The surface our binder covers is a patch of helices and loops, hydrophobic in the middle with charged side chains around the rim. It belongs to an anti-sigma factor antagonist from an Armatimonadota bacterium.

Here is the target: MNFKMETHSIESEPPVIELEGEVDVYTAPQLKQQMINLLESGAKELIVDLTKVDYLDSTALGVLIGGLKRMREREGNMVLVCPSPRILRVFEITGLDKIFEIYHSLEDANESMGKESG

And here is the starting design, a helical minibinder of 70 residues: NSEEEIAVRYLRKFIDEDDIEELLRIIYERIKEIRNDPDIDPEEKKRILEELIEMYFVLANLLRRFEEEQ

Structure prediction before any mutation:
Amino acid sequence: MNFKMETHSIESEPPVIELEGEVDVYTAPQLKQQMINLLESGAKELIVDLTKVDYLDSTALGVLIGGLKRMREREGNMVLVCPSPRILRVFEITGLDKIFEIYHSLEDANESMGKESG
Amino acid sequence: NSEEEIAVRYLRKFIDEDDIEELLRIIYERIKEIRNDPDIDPEEKKRILEELIEMYFVLANLLRRFEEEQ
Repeated sequence: MNFKMETHSIESEPPVIELEGEVDVYTAPQLKQQMINLLESGAKELIVDLTKVDYLDSTALGVLIGGLKRMREREGNMVLVCPSPRILRVFEITGLDKIFEIYHSLEDANESMGKESG
Repeated sequence: NSEEEIAVRYLRKFIDEDDIEELLRIIYERIKEIRNDPDIDPEEKKRILEELIEMYFVLANLLRRFEEEQ
């Protein structure tokens, strides 16, 4: 499987973890480690971009919940970018769409977070 | 299979059992909410419940495997 993860960090904007492919038991640990790394580097806001994700399983959901919890414990936040209706359905059926702030584009996510800081 | 077993052992080092327990609670409450929602089409309700129950069992089994390692 062609799983990819890239992080973009610009000083005046929240770091963005871009994911591609399948997030499951084999790949979710990499996502968890990157979220921890960013949190320990002082990130208060985090964007996880699911635009290119083809599959999310329940272990991925567990990692995402853990990340949000860790961010909130440090007075921060984590938001998701999820334009795919198929992937978004996973959050809708579990009710996690009421827990996560989910945007249709990275632009929308950045606008929302920028307004809060500005 | 041995690839999945290796991945689960690796995952145990990075995921908190409390996070899995929290997700299980969320899914359990969601199952109750969906079951009791009169506005959801019965066929769609069945499909949603089947997906939620499957997720619940996957996570519960994962948690049990973590406890067995201890």

The binder's first helix and the following loop lie near the target's Pro29, its second helix crosses Leu61 and Ile65, and its third reaches Ser58 and Ile93. Every structure and every effect of an edit is inferred from computational prediction, not measured.

We begin with R30H/E51Q/L62E, after which the binder is predicted to lose much of its affinity. No reliable pose emerges. In the starting design, Arg30 hydrogen-bonds to the target backbone at Glu92 and Ile93, and Glu51 pairs with the target's Arg89. A shorter histidine and a neutral glutamine may give up both.

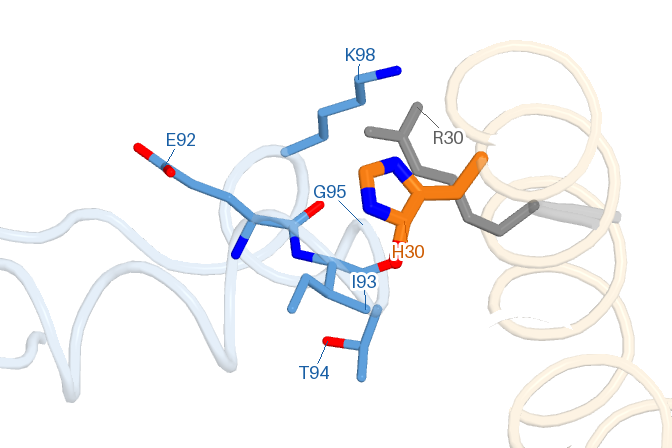
R30H near target Glu92, Ile93 and Lys98, with the old side chain gray, the new one orange and target residues blue. The close-ups each come from a single predicted structure, whose polar contacts are dashed; the description keeps to bonds found in a majority of the models.

The binder with F14Y/I15Y/E29N is a stronger predicted hit than the starting design. Ile15 rested against the target's Gly62 and Val63. Tyr15 spans Val25, Pro29, Thr59 and Val63 and hydrogen-bonds to the Val25 backbone, pairing a broad ring with a polar anchor. Tyr14 keeps phenylalanine's contact with Pro29 and adds a backbone hydrogen bond with Lys32, while position 29 of the binder makes no steady contact. The tyrosines plausibly share the credit, and this variant becomes the current lead.

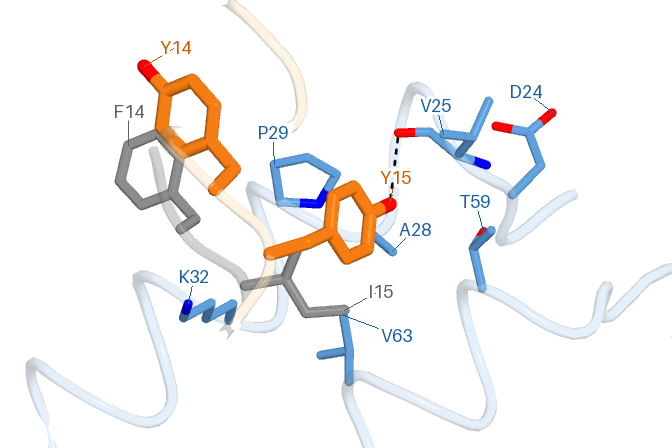
I15Y and F14Y beside target Val25, Pro29, Lys32 and Val63.

Checked in silico, L23M/E51D looks like a wash, so the current lead stays. Leu23 touched the target's Leu61 and Ile65; flexible methionine reaches Leu61, Gly62 and Leu96. The shorter Asp51 loses the salt bridge to Arg89, so a gain and a loss may be cancelling.

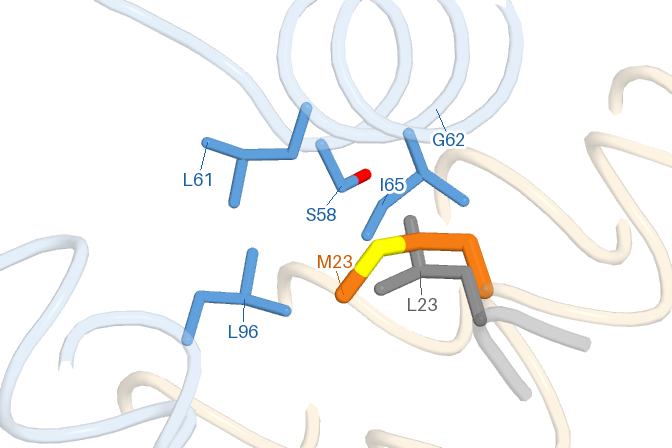
L23M among target Leu61, Gly62, Ile65 and Leu96.

After I20H/R30H/E51W, modelled affinity falls far below the current lead's, with no dependable pose. The binder again gives up both Arg30 and Glu51, while Ile20 had only grazed the target's Gly62. We cannot separate their effects.

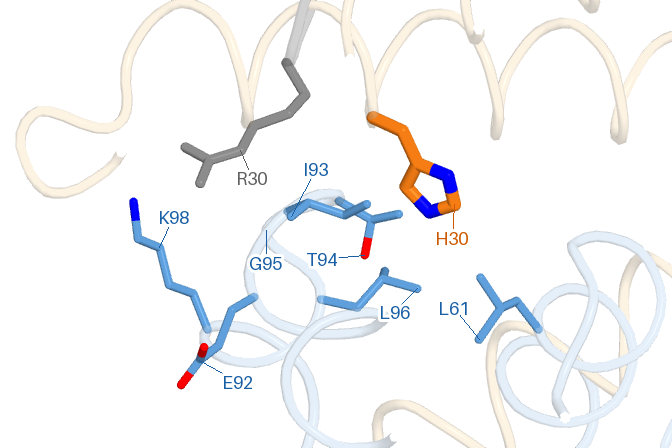
R30H laid onto the earlier pose, near target Glu92, Ile93 and Thr94.

With Y15M/L52E, we get a much weaker predicted hit and no settled complex. Methionine lacks tyrosine's ring and hydroxyl, and glutamate brings a charge to where leucine lay against the target's Thr94. Either could be costly.

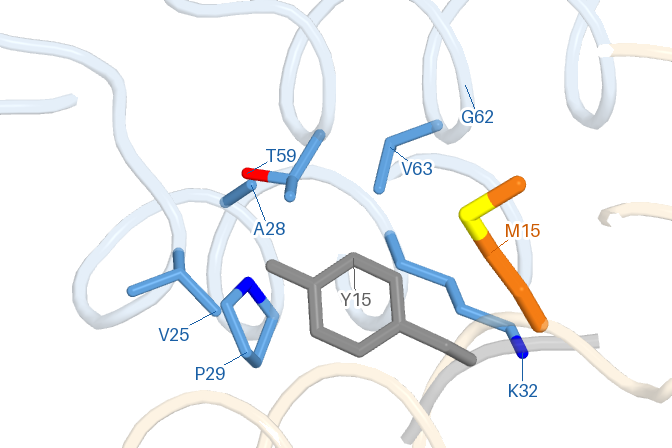
Y15M laid onto the earlier pose, near target Val25, Pro29 and Thr59.

I26L/L59D looks like a major downgrade in silico. Binder position 26 shifts from the target's Leu96 to Ile99. Asp59 hydrogen-bonds to Ser58 but gives up leucine's packing against Ser58 and Thr59, and one bond may not repay the cost of shielding a charge from water.

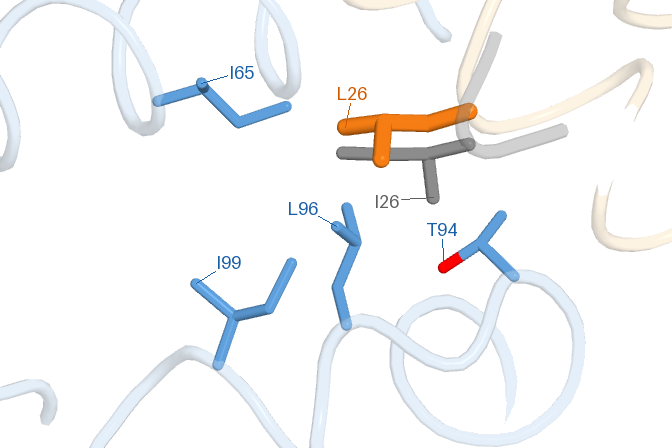
I26L near target Leu96 and Ile99.

After D19S/L23D/E44Q, we expect a steep loss of affinity, and the binder finds no convincing pose. The edits remove the acids that paired with the target's Lys69, Arg70 and Arg89, and introduce one beside hydrophobic Leu61 and Ile65, probably a poor place for it.

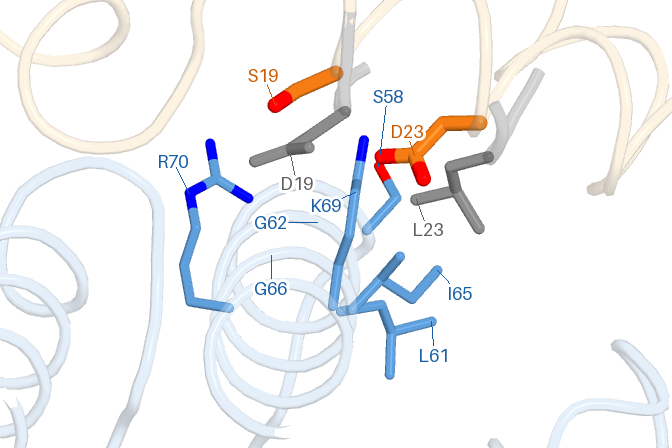
L23D and D19S laid onto the earlier pose, near target Leu61, Ile65, Lys69 and Arg70.

The binder with Y15F/M55L/L63I is a far weaker predicted hit. Phe15 still covers the target's Pro29, Thr59 and Val63, but has no hydroxyl for the Val25 backbone. Leu55 keeps Ser58 and loses methionine's reach to Ile93 and Thr94. The binder's position 63 has no steady contact either way.

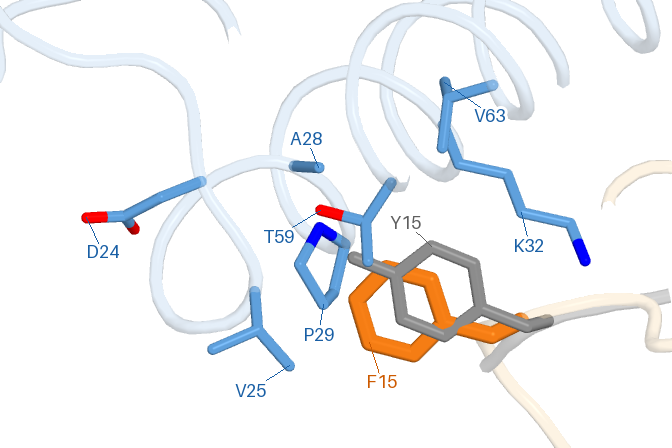
Y15F beside target Val25, Ala28, Pro29 and Thr59.

Computationally, D19G/L52D looks like a severe downgrade, with no trustworthy pose. Glycine drops the salt bridges to the target's Lys69 and Arg70 and may loosen the binder's helix, while aspartate replaces a nonpolar contact with Thr94.

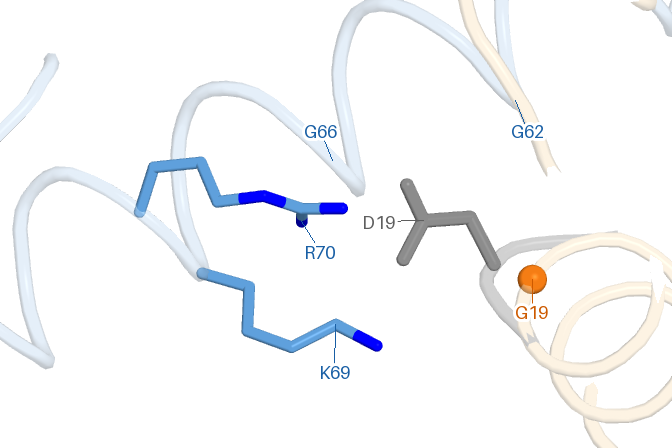
D19G laid onto the earlier pose, near target Gly66, Lys69 and Arg70.

After Y14F/L23T/L62Q, predicted affinity is lower than the current lead's. Phe14 merely brushes the target's Lys32, the smaller Thr23 trades Leu61 for Gly62, and Gln62 picks up Val25. The binder's Tyr15, though unedited, loses its hold on Val25 and Pro29, so an edit may act through its neighbours.

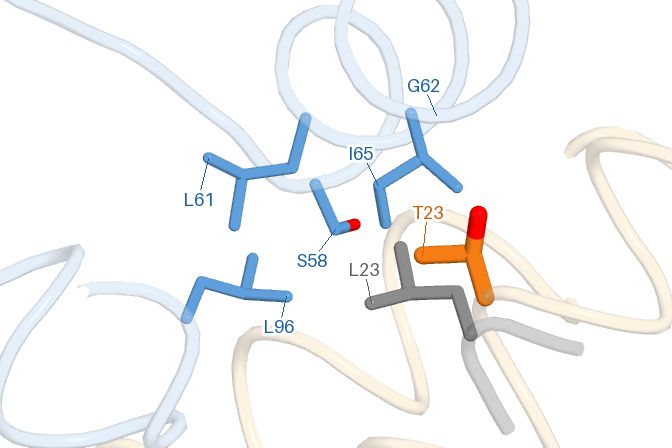
L23T near target Leu61, Gly62 and Ile65.

Y15F/M55L gives a much weaker hit in the prediction, so the earlier drop does not require L63I. Phe15 touches all of tyrosine's partners yet lacks the hydrogen bond to the target's Val25, and Leu55 again retains only Ser58. The missing hydroxyl is a suspect, though two edits still travel together.

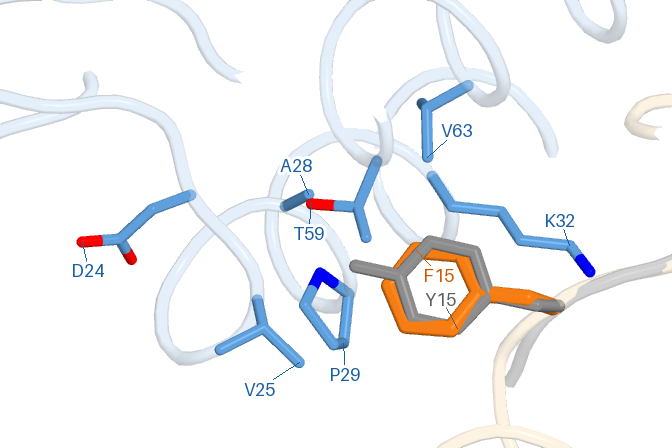
Y15F among target Val25, Pro29, Thr59 and Val63.

Checked in silico, Y15Q/E51F looks like a downgrade. Gln15 only skims the surface the ring covered and makes no bond to the target's Val25, suggesting that polarity alone is not enough. Phe51 keeps the contact with Ile93 but cannot pair with Arg89.

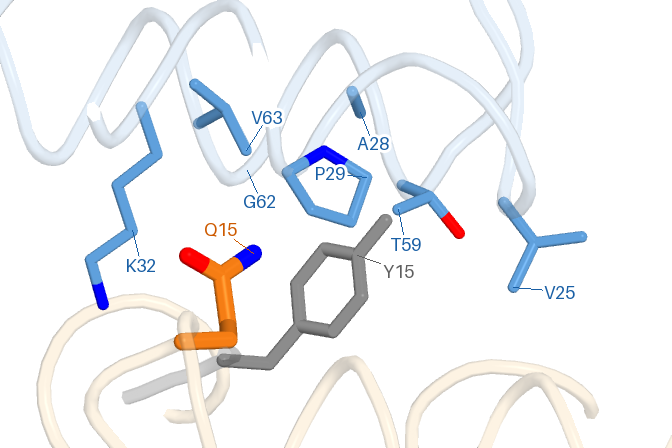
Y15Q near target Lys32, Thr59, Gly62 and Val63.

After D19F/E51D, computed affinity drops sharply and the pose is uncertain. E51D was tolerated alongside L23M, so suspicion falls on Phe19, which brings a bulky, uncharged ring to where aspartate sat against the target's Gly66, Lys69 and Arg70.

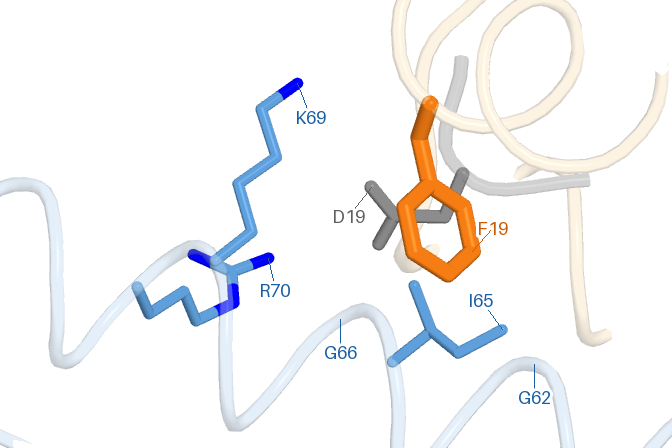
D19F beside target Gly66, Lys69 and Arg70.

The binder with E22Q/L23R/L52F is a far weaker predicted hit, without a credible pose. Gln22 gives up a salt bridge to the target's Lys69, Arg23 brings charge toward Leu61 and Ile65, and Phe52 may crowd Thr94.

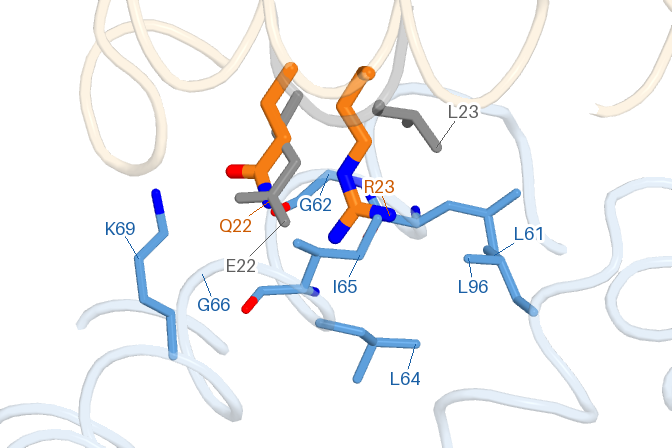
L23R and E22Q laid onto the earlier pose, near target Leu61, Ile65 and Lys69.

R30K/M55G/V58N looks like a large downgrade in silico, again with no firm pose. Lysine keeps the charge but lacks arginine's forked hydrogen-bonding tip, and glycine removes the side chain that touched the target's Ser58, Ile93 and Thr94. The binder's Val58 made little contact.

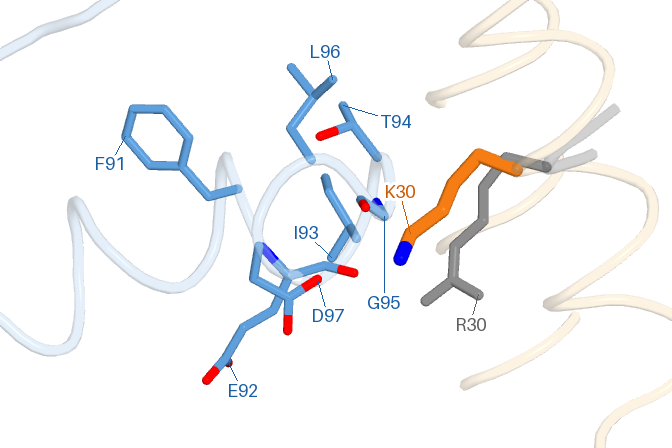
R30K laid onto the earlier pose, near target Glu92, Ile93 and Thr94.

After E22P/E44D/I48V, we expect a large loss of affinity. Pro22 loses the salt bridge to the target's Lys69 and probably distorts its helix. Asp44 no longer reaches Arg89, and Val48 only grazes Ile93, so even chemically similar replacements can fall short.

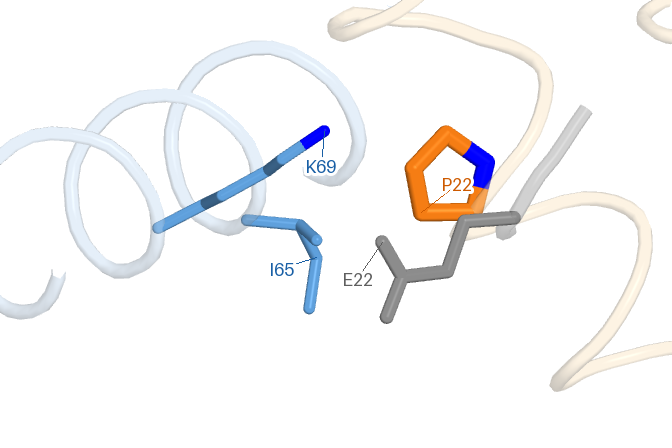
E22P near target Ile65 and Lys69.

With Y15I/D19L, the predicted hit is much weaker and has no reliable pose. Returning to isoleucine removes the hydrogen bond to the target's Val25, and leucine cannot answer the charges of Lys69 and Arg70.

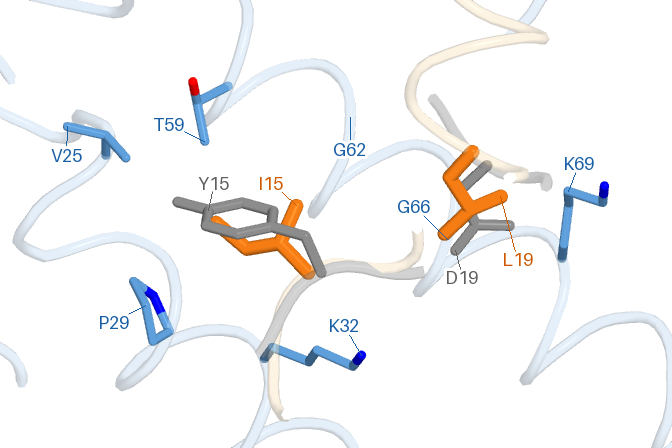
Y15I and D19L near target Val25, Pro29, Gly66 and Lys69.

Checked in silico, L23M/M55L looks like an upgrade, and it becomes the current lead. Met23 again reaches the target's Leu61, Gly62 and Leu96, now with the binder's Glu51 intact. Leu55 leaves Ile93 and Thr94 but touches Asp57 and Ser58, making a backbone hydrogen bond with the latter, while the binder's Leu52 picks up Ile93. Neither edit is tested alone. Still, M55L is evidently acceptable in this company, which points toward Y15F in the earlier losses.

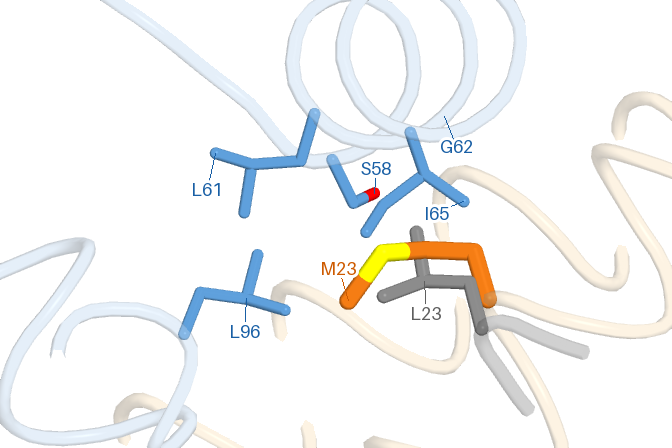
L23M with target Ser58, Leu61, Gly62, Ile65 and Leu96.

That variant is the best overall, carrying F14Y/I15Y/L23M/E29N/M55L, and is predicted to bind better than the start: NSEEEIAVRYLRKYYDEDDIEEMLRIIYNRIKEIRNDPDIDPEEKKRILEELIELYFVLANLLRRFEEEQ

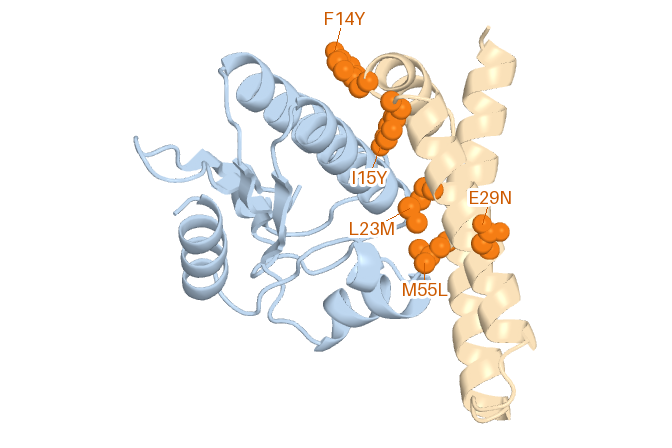
The whole final complex, with the target pale blue, the binder pale orange and the changed side chains as orange spheres.

So what does this target want? The predictions favor tyrosine at binder position 15, its ring over the target's Pro29 and Val63 and its hydrogen bond directed at the Val25 backbone, with Tyr14 alongside. They favor nonpolar side chains through the middle: the binder's Met23 and Ile26 toward the target's Leu96, Ile48 and Leu52 toward Ile93, and Leu55 and Leu59 toward Ser58.

At the rim, they favor the binder's Asp19 facing the target's Arg70, Glu44 and Glu51 facing Arg89, and Arg30 bonding to the backbone of Glu92 and Ile93. The salt bridges to Lys69 seem dispensable, since the final design lacks them.

Because edits always come in groups, the warnings are inferences too. The predictions favor designs that keep the binder's Tyr15, Asp19 and Arg30, avoid charges at positions 23, 52 and 59, and keep glycine and proline out of the contacting helices.